# Redesigning a nanobody against a bacterial translation initiation factor

The target is a translation initiation factor from Bacteroidota, or possibly one domain of it: MVYSTDPDFDFSTPDEEVEELPPEAQPLRIRLDRKGRKGKEVTLVSGFVGPEGRLQELGKWLKGQCGTGGSVKEGEILLQGDHREKVLQLLLKNGYAKTRKQG

The starting binder is a nanobody of 121 residues: EVQLLESGGGLVQPGGSLRLSCAASGFDEDVAYQSWVRQAPGKGPEWVSGITVEIKFKYYADSVKGRFTISRDNSKNTLYLQMNSLRAEDTAVYYCARGFIDDGGDYFYYRGQGTLVTVSS

Structure prediction before any mutation:
């Protein structure tokens, strides 16, 4: 028996030009970045291989989980603040098994 | 005791269909990514399909796109793989797999015993 709880579930119009790696193969890296402003830190998630739309959805989900602002730019997810450990645990829980923090 | 039990395999002709099920029992908390992996005779494991239950992303290997559909029934804690338009190269033992993060934060990967799918005329 199959059912869906999401009206946009299983859309059949993917971005054909970029092949997406499954979560367990994604070489995600998490780093902290300071923008030259005192006390301002951002968490960056890089290394995603797949369609931009999928990266934006992942970024939106991470923003919600961390309760913070952020954006997706140039193949990376940006989250305001230092959320490195929380993002690592969230990604590992969701099957992104190769995710690592960078110093 | 944690168990993953695959079922629904069997002998089917090319072009036929099968639906595999994976029932999970005896586990507390789990990683919200679940997948199907297959192993053909004499070959290494091949990832087939995955689902991130919390994020609701579905993934398919190129070799099965358009033919296989992964889904999950949360009320039964059961993962499914609908396999259509089966081909001889789909012959394999199919395992469901589920991640698990222990108290120490280490990631583990559990799989069941597998269910054999044979596609032959």
């Amino acid at each position: 028996m199959v059912y869906s709880t999401d009206p946009d579930f299983d859309f059949s119009t993917p971005d054909e030009e970029v092949e997406e790696l499954p979560p367990e193969a994604q070489p995600l890296r998490i780093r902290l970045d300071r923008k030259g402003r005192k006390g301002k830190e951002v968490t960056l998630v890089s290394g995603f291989v797949g369609p931009e739309g999928r990266l934006q959805e992942l970024g939106k989900w991470l923003k919600g989980q961390c309760g913070t602002g952020g954006s997706v730019k140039e193949g990376e997810i940006l989250l305001q603040g230092d959320h490195r450990e929380k993002v690592l645990q969230l990604l590992l829980k969701n099957g992104y098994a190769k995710t690592r923090k960078q110093g | 005791e944690v168990q993953l039990l695959e079922s629904g395999g069997g002998l089917v002709q090319p072009g036929g269909s099968l639906r595999l099920s994976c029932a999970a029992s005896g586990f507390d908390e789990d990683v919200a990514y679940q997948s199907w992996v297959r192993q053909a005779p004499g070959k290494g494991p091949e990832w087939v399909s995955g689902i991130t239950v919390e994020i609701k992303f579905k993934y398919y290997a190129d070799s099965v796109k358009g033919r296989f559909t992964i889904s999950r029934d949360n009320s039964k804690n059961t993962l499914y793989l609908q396999m259509n338009s089966l081909r001889a190269e789909d012959t394999a033992v199919y395992y469901c797999a589920r991640g698990f993060i222990d108290d120490g934060g280490d990631y583990f990967y559990y799989r069941g015993q597998g269910t054999l799918v044979t596609v032959s005329s």

The site of interest on the target combines helices and loops. The helices supply Pro23, Glu24, Arg54, Glu57, Leu58, Trp61, Lys93 and Asn94, and the loops supply Glu19, Glu20, Pro22, Gly95, Tyr96 and Ala97. It is a mixed surface, with charged and polar groups alongside rings and other nonpolar side chains.

Every structure and binding effect described here is a computational prediction, not a measurement. Residues are numbered sequentially along each chain, without an antibody numbering scheme. Each trial makes changes in the binding loops (CDR1, CDR2 and CDR3) of the running best. At first that is the starting design, which cannot be placed on the target with confidence.

Trial 1. Computationally, the binder carrying phenylalanine 57 to valine and tyrosine 59 to valine binds less well than the running best. Both changes replace a broad aromatic ring in CDR2 with a small branched side chain. That may remove useful packing surface, but neither design has a dependable position on the target, so no particular contact can be blamed.

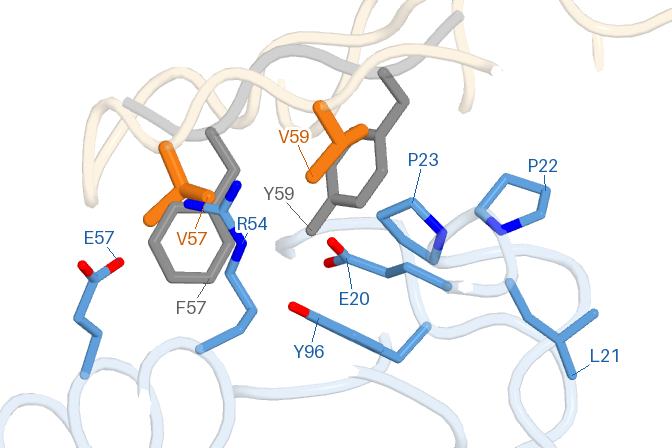
Binder tyrosine 59 to valine and phenylalanine 57 to valine near target Glu20, Pro23, Arg54, Glu57 and Tyr96, with old side chains in gray, new ones in orange and target residues in blue. Each close-up shows one of several predicted models, with close polar atoms joined by dashes; a bond that most other predictions lack is treated as absent in the text.

Trial 2. In the variant with alanine 32 to histidine, tyrosine 33 to arginine and phenylalanine 57 to tyrosine, predicted recognition of the target is poorer than in the running best. CDR1 gains bulk and positive charge, while the CDR2 ring gains a hydroxyl. The binder's placement stays uncertain, and the effects of the three changes cannot be separated.

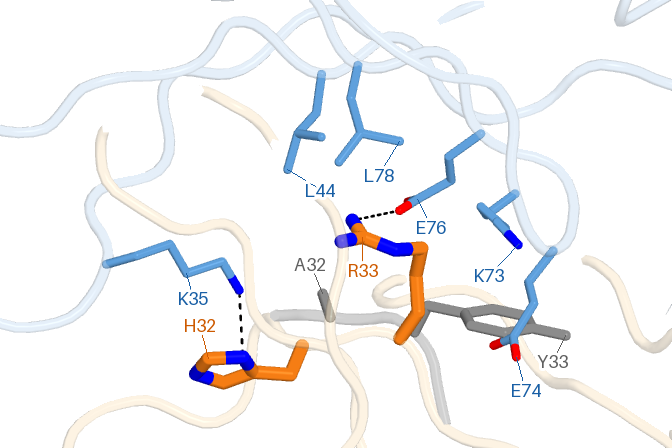
Binder tyrosine 33 to arginine and alanine 32 to histidine near target Lys35, Lys73, Glu74 and Glu76, with the old binder laid onto the new pose.

Trial 3. With phenylalanine 57 to arginine and lysine 58 to leucine, the binder is expected to hold the target more loosely. The pair effectively moves a positive charge one step along CDR2 and trades an aromatic ring for an aliphatic side chain. There is no trustworthy interface to explain the loss.

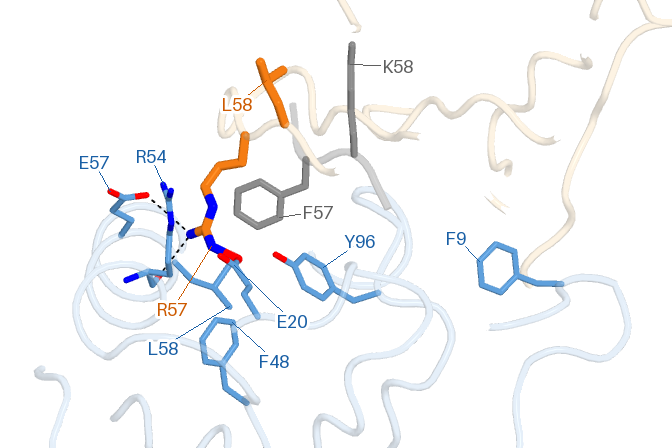
Binder phenylalanine 57 to arginine and lysine 58 to leucine, with target residues including Arg54, Glu57, Leu58 and Tyr96.

Trial 4. The binder carrying glutamate 54 to tyrosine and lysine 56 to tyrosine is computed to bind comparably to the running best. Two opposite charges in CDR2 give way to neutral rings, leaving the net charge as it was. The added aromatic surface does not settle the binder into a clear pose, and the changes are not kept.

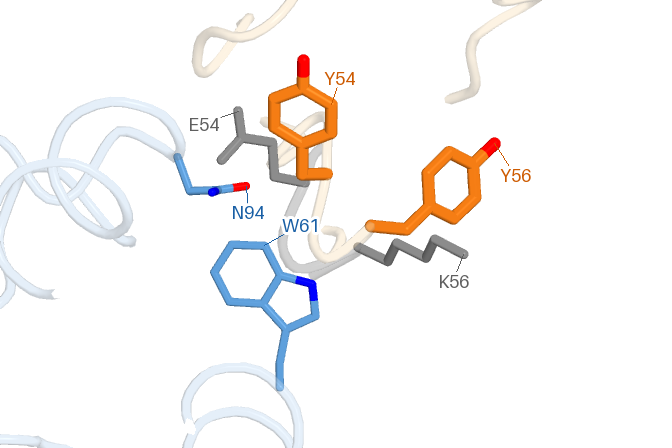
Binder glutamate 54 to tyrosine and lysine 56 to tyrosine near target Trp61 and Asn94, with the old binder superimposed on the new pose.

Trial 5. In the variant with isoleucine 55 to lysine and phenylalanine 57 to tyrosine, modelled recognition is weaker than in the running best. Both changes make hydrophobic CDR2 positions more polar. Charges and hydroxyls are costly to bury without a partner, which could matter here, although the geometry is too uncertain to tell.

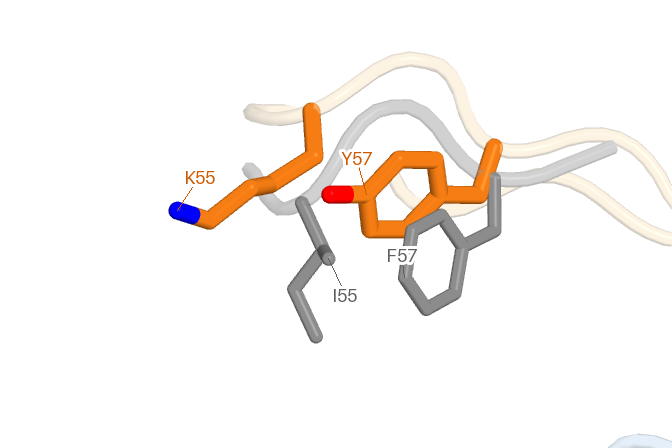
Binder phenylalanine 57 to tyrosine and isoleucine 55 to lysine, with the old binder laid onto the new pose and no target residue close enough to draw.

Trial 6. Changing alanine 32 to glycine and phenylalanine 57 to arginine is predicted to loosen binding. Glycine removes a methyl group from CDR1 and frees its backbone, while arginine puts a flexible, charged side chain in place of the CDR2 ring. Where this variant docks is unresolved, so the cause remains open.

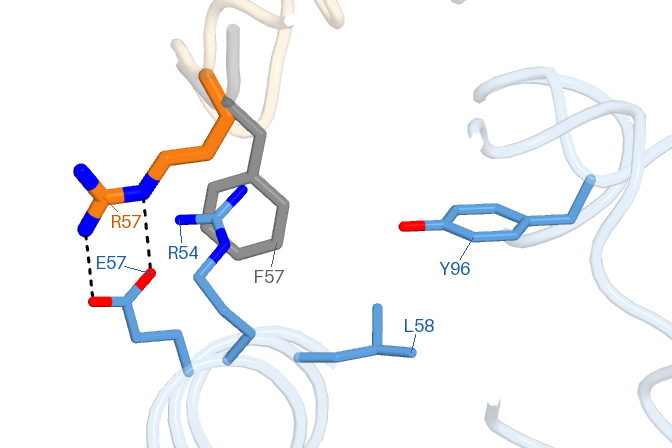
Binder phenylalanine 57 to arginine, with target Arg54, Glu57, Leu58 and Tyr96.

Trial 7. Computationally, the binder carrying isoleucine 55 to valine and tyrosine 107 to phenylalanine compares unfavorably with the running best. These are conservative trims, taking a carbon from CDR2 and a hydroxyl from CDR3. No reliable contacts are available to show why such small changes hurt.

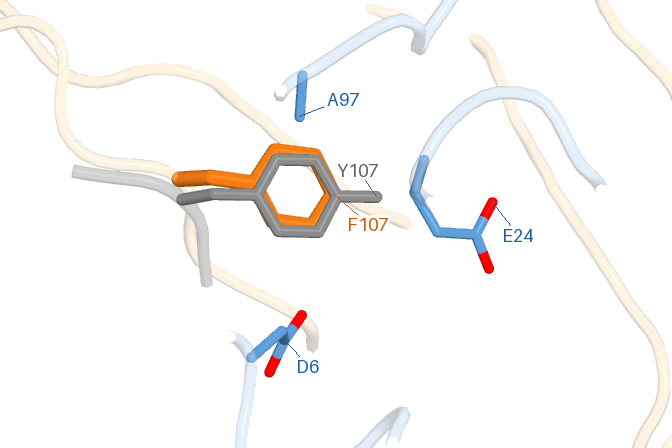
Binder tyrosine 107 to phenylalanine near target Asp6, Glu24 and Ala97, with the old binder overlaid on the new pose.

Trial 8. In the variant with valine 31 to tyrosine and lysine 58 to arginine, predicted recognition is about equal to that of the running best. CDR1 gains a ring, and CDR2 keeps its positive charge in a different shape. The binder still finds no definite seat, and the starting design stays in place.

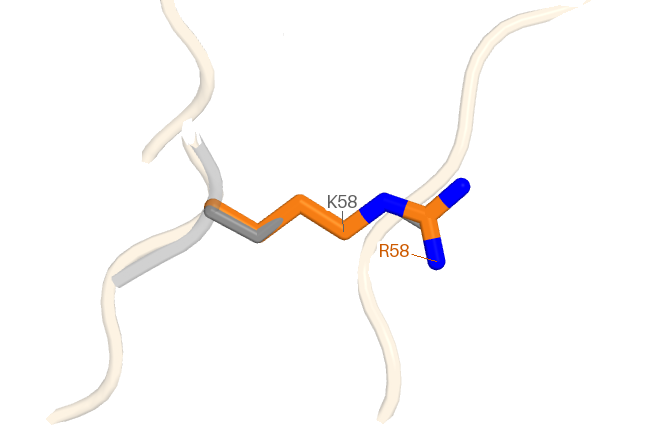
Binder lysine 58 to arginine, with the old binder laid onto the new pose and no target residue near enough to draw.

Trial 9. With tyrosine 33 to lysine and glutamate 54 to lysine, the binder is expected to bind more weakly. Adding a charge in CDR1 and reversing one in CDR2 makes the loops considerably more positive. Either that shift or the missing ring could be responsible, since there is no firm pose to distinguish them.

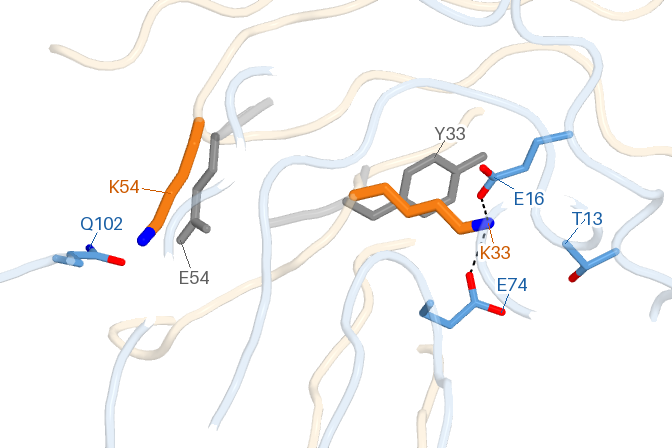
Binder tyrosine 33 to lysine and glutamate 54 to lysine near target Thr13, Glu16, Glu74 and Gln102, with the old binder superimposed on the new pose.

Trial 10. The binder carrying aspartate 30 to threonine and tyrosine 33 to lysine is computed to bind less well than the running best. CDR1 loses an acid and again exchanges its ring for a base. Placement remains doubtful, but the repeated setbacks hint that the binder's Tyr33 is worth keeping.

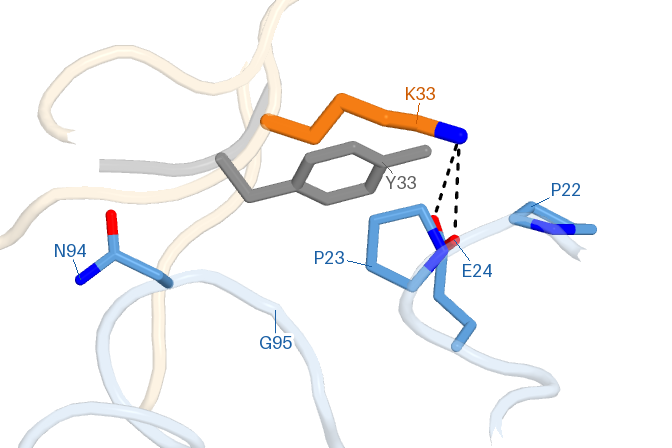
Binder tyrosine 33 to lysine, with target Pro22, Pro23, Glu24, Asn94 and Gly95.

Trial 11. In the variant with tyrosine 33 to leucine, phenylalanine 57 to arginine and tyrosine 107 to arginine, modelled recognition is poorer than in the running best. Each binding loop loses an aromatic side chain. The result fits the earlier losses at binder positions 33 and 57, though again no credible interface explains it. The starting design is still the running best.

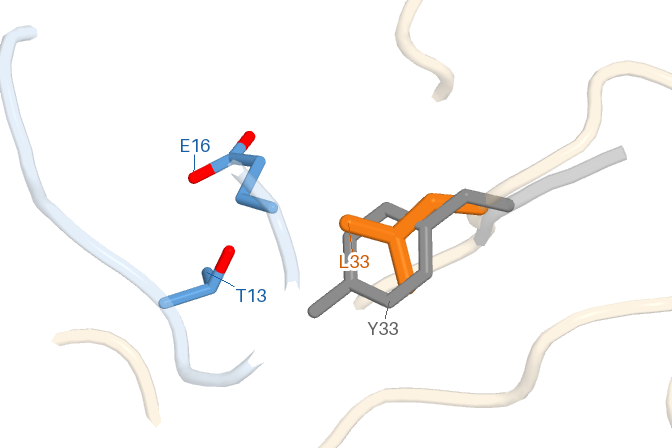
Binder tyrosine 33 to leucine near target Thr13 and Glu16, with the old binder overlaid on the new pose.

Trial 12. With threonine 52 to serine and isoleucine 101 to valine, the binder is predicted to bind far more tightly. It now takes up a well-defined position on the target. In CDR2, Ser52 hydrogen bonds to the backbone of target Asn94, and in CDR3, Val101 rests against target Leu92. Each change removes just one carbon while preserving the side chain's character, so a plausible reading is that the slimmer residues let the loops fit against this stretch of the target. Neither is tested alone, and both are carried forward in the new running best.

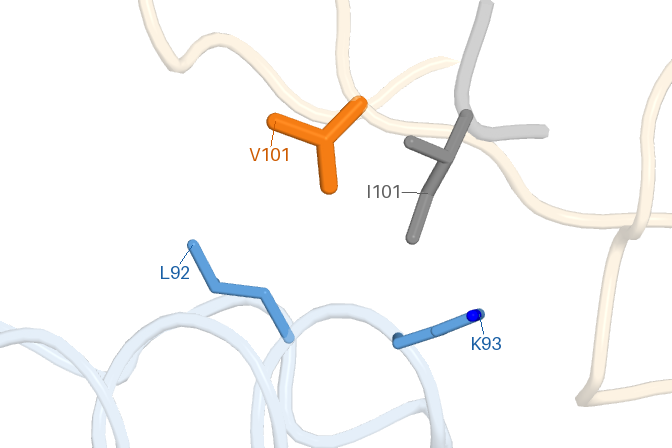
Binder isoleucine 101 to valine, with target Leu92 and Lys93.

Trial 13. Computationally, the binder carrying lysine 58 to threonine and glycine 105 to tyrosine binds better than the running best. Position 58 in CDR2 hydrogen bonds to target Arg54 through its backbone, and that bond survives the change of side chain. In CDR3, Gly105 has no lasting contact, whereas the much longer Tyr105 reaches target Glu85 with a hydrogen bond, a natural pairing of hydroxyl and carboxylate. The binder's Ser52 also settles against target Asn94. The gain could come from the new bond, from a closer fit of CDR2, or from both. The two changes are kept.

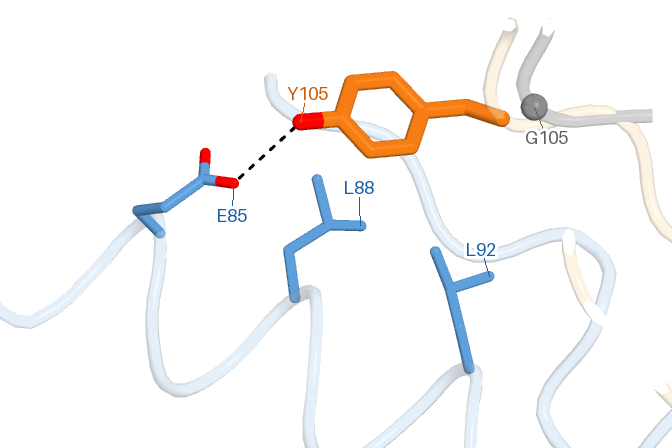
Binder glycine 105 to tyrosine, with target Glu85, Leu88 and Leu92.

Trial 14. In the variant with valine 53 to phenylalanine, phenylalanine 100 to valine and tyrosine 107 to proline, predicted recognition improves on the running best. The changed residues' own contacts do not explain this. Position 53 in CDR2 only grazes target Asn94 before and after, and position 100 in CDR3 has no stable contact in either form. Pro107 gives up the tyrosine's packing against target Gly95 and Ala97. The pose shifts, however, and while the binder's Tyr105 loses its bond to target Glu85, CDR1 gains hydrogen bonds to target Lys93, from the backbone of Glu29 and backbone to backbone from Ala32. A reshaped CDR3, perhaps stiffened by proline, may let CDR1 sit better. All three changes join the running best.

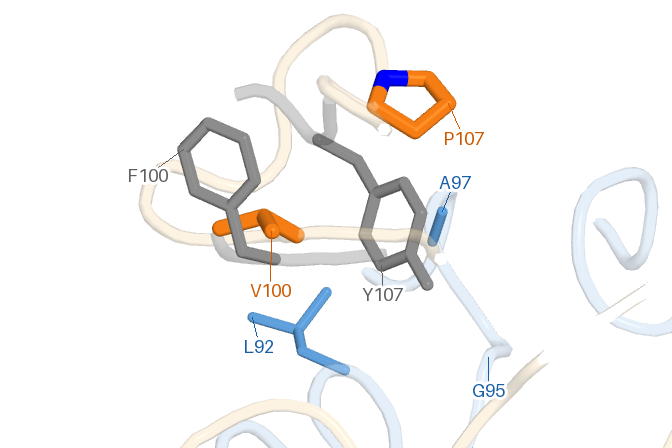
Binder tyrosine 107 to proline and phenylalanine 100 to valine, with target Leu92, Gly95 and Ala97.

Trial 15. Changing aspartate 30 to threonine and serine 52 to isoleucine is predicted to make binding far looser. Position 30 in CDR1 merely brushes target Lys93 either way. At position 52, isoleucine lies against target Pro23, Asn94 and Tyr96, but it has no hydroxyl to keep the serine's bond to the Asn94 backbone. The pose shifts and CDR1 suffers: Glu29 loses its bond to target Lys93, Ala32 its packing against that lysine, and Tyr33 its packing against target Asn94. The likely culprit is a bulky hydrophobe wedged where a small polar group fits, although the paired change prevents certainty. Both are dropped.

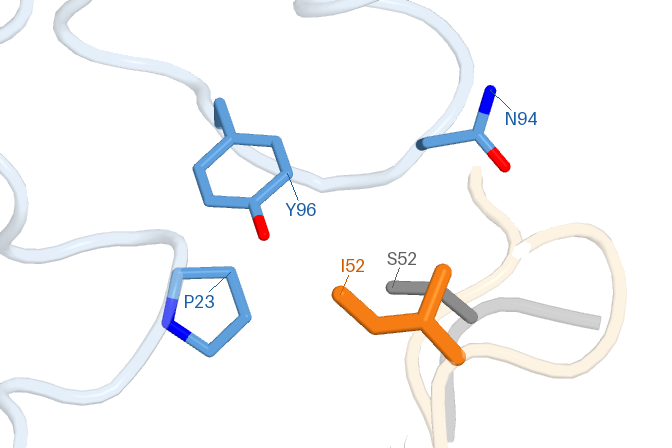
Binder serine 52 to isoleucine, with target Pro23, Asn94 and Tyr96.

Trial 16. The binder carrying alanine 32 to glutamine, phenylalanine 57 to tyrosine and tyrosine 105 to asparagine is computed to bind less well than the running best. It adopts a different pose. Ala32 sits against target Lys93 and bonds to its backbone, while Gln32 instead leans on target Trp61 and makes a backbone hydrogen bond to target Asn94. Phe57 lies across target Arg54, Glu57 and Leu58, whereas Tyr57 keeps only the packing with Arg54 and hydrogen bonds to Glu57. Binder position 105 has no persistent contact in either design. The new interactions apparently fail to repay the loss of the old ones, and the running best is unchanged.

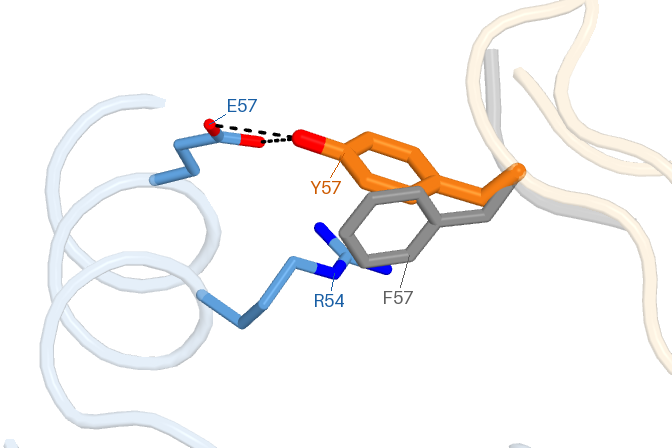
Binder phenylalanine 57 to tyrosine near target Arg54 and Glu57, with the old binder laid onto the new pose.

Trial 17. In the variant with valine 31 to threonine, alanine 32 to glycine and glycine 104 to aspartate, modelled recognition is poorer than in the running best. Binder position 31 only skims target Lys93, and position 104 in CDR3 has no consistent contact before or after. Gly32 retains the backbone bond with Lys93 but loses the packing, presumably because the alanine's methyl group is gone. The binder's Glu29 also loses its bond to that lysine, and framework Asp62 no longer rests against target Glu19. A more flexible CDR1 could account for part of this. None of the changes is kept.

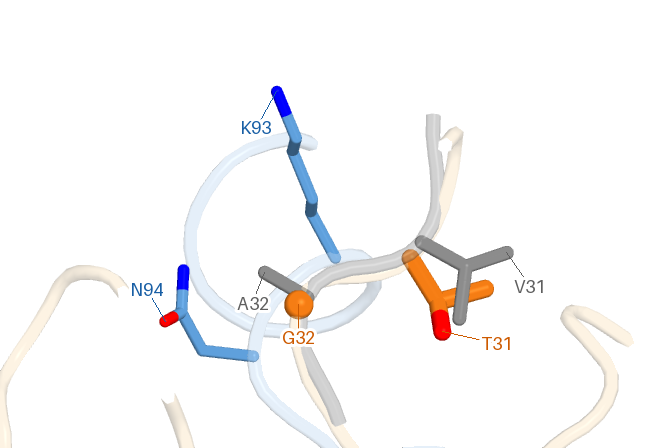
Binder alanine 32 to glycine and valine 31 to threonine, with target Lys93 and Asn94.

Trial 18. With glutamate 54 to aspartate and threonine 58 to lysine, the binder is expected to hold the target far more loosely. Glu54 in CDR2 lies along target Lys93, forms a salt bridge with it and hydrogen bonds to target Asn94. Aspartate, one carbon shorter, keeps only the salt bridge, and the binder's Glu29 loses its bond to Lys93 too. This suggests that reach matters as well as charge. Position 58 keeps its backbone bond to target Arg54, but restoring lysine undoes part of trial 13 and may share the blame. Both changes are discarded.

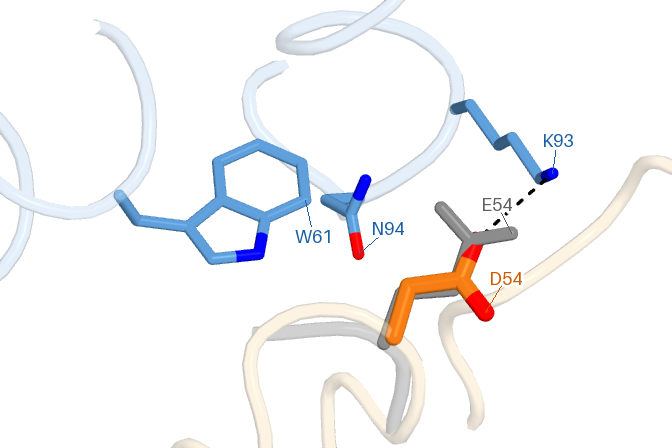
Binder glutamate 54 to aspartate, with target Trp61, Lys93 and Asn94.

The best design overall comes from trial 14, with a confidently modelled interface and far better predicted binding than the start. In CDR2 it carries threonine 52 to serine, valine 53 to phenylalanine and lysine 58 to threonine. In CDR3 it carries phenylalanine 100 to valine, isoleucine 101 to valine, glycine 105 to tyrosine and tyrosine 107 to proline.

Its sequence is: EVQLLESGGGLVQPGGSLRLSCAASGFDEDVAYQSWVRQAPGKGPEWVSGISFEIKFTYYADSVKGRFTISRDNSKNTLYLQMNSLRAEDTAVYYCARGVVDDGYDPFYYRGQGTLVTVSS

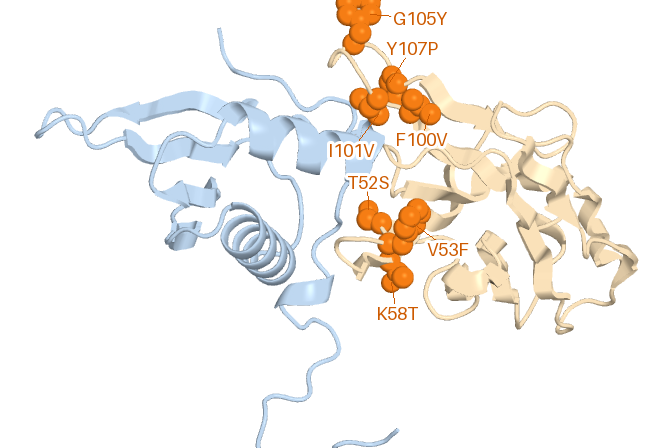
The whole final complex, with the target in pale blue, the binder in pale orange and the side chains that differ from the start as orange spheres.

The predictions favor a binder that grips target Lys93 and Asn94 with CDR1 and CDR2. That means a small hydrogen-bonding serine at binder position 52, a glutamate at 54 long enough to reach both target residues, and a compact alanine at 32 that provides packing beside its backbone bond. The backbone of the binder's Glu29 adds to the hold on Lys93.

Around this center, they favor aromatic and hydrophobic side chains. The binder's Tyr33 covers target Pro23, Asn94 and Gly95 and bonds to Glu24, while its Tyr59 meets target Glu20 and Pro23 and bonds to Tyr96. Its Ile55 rests on target Trp61 and Asn94, its framework Trp47 on target Pro22, and its Phe57 on target Arg54, Glu57 and Leu58, next to the backbone bond from binder Thr58. CDR3 appears to matter more for how the binder sits than for direct contact.

The predictions argue against bulk at binder position 52, a shorter acid at 54, and replacing Ala32, Tyr33, Ile55 or Phe57. Every trial combines changes, so each of these preferences is an inference. Together they suggest close attention to side-chain size, since even a one-carbon difference can accompany a large swing in predicted binding.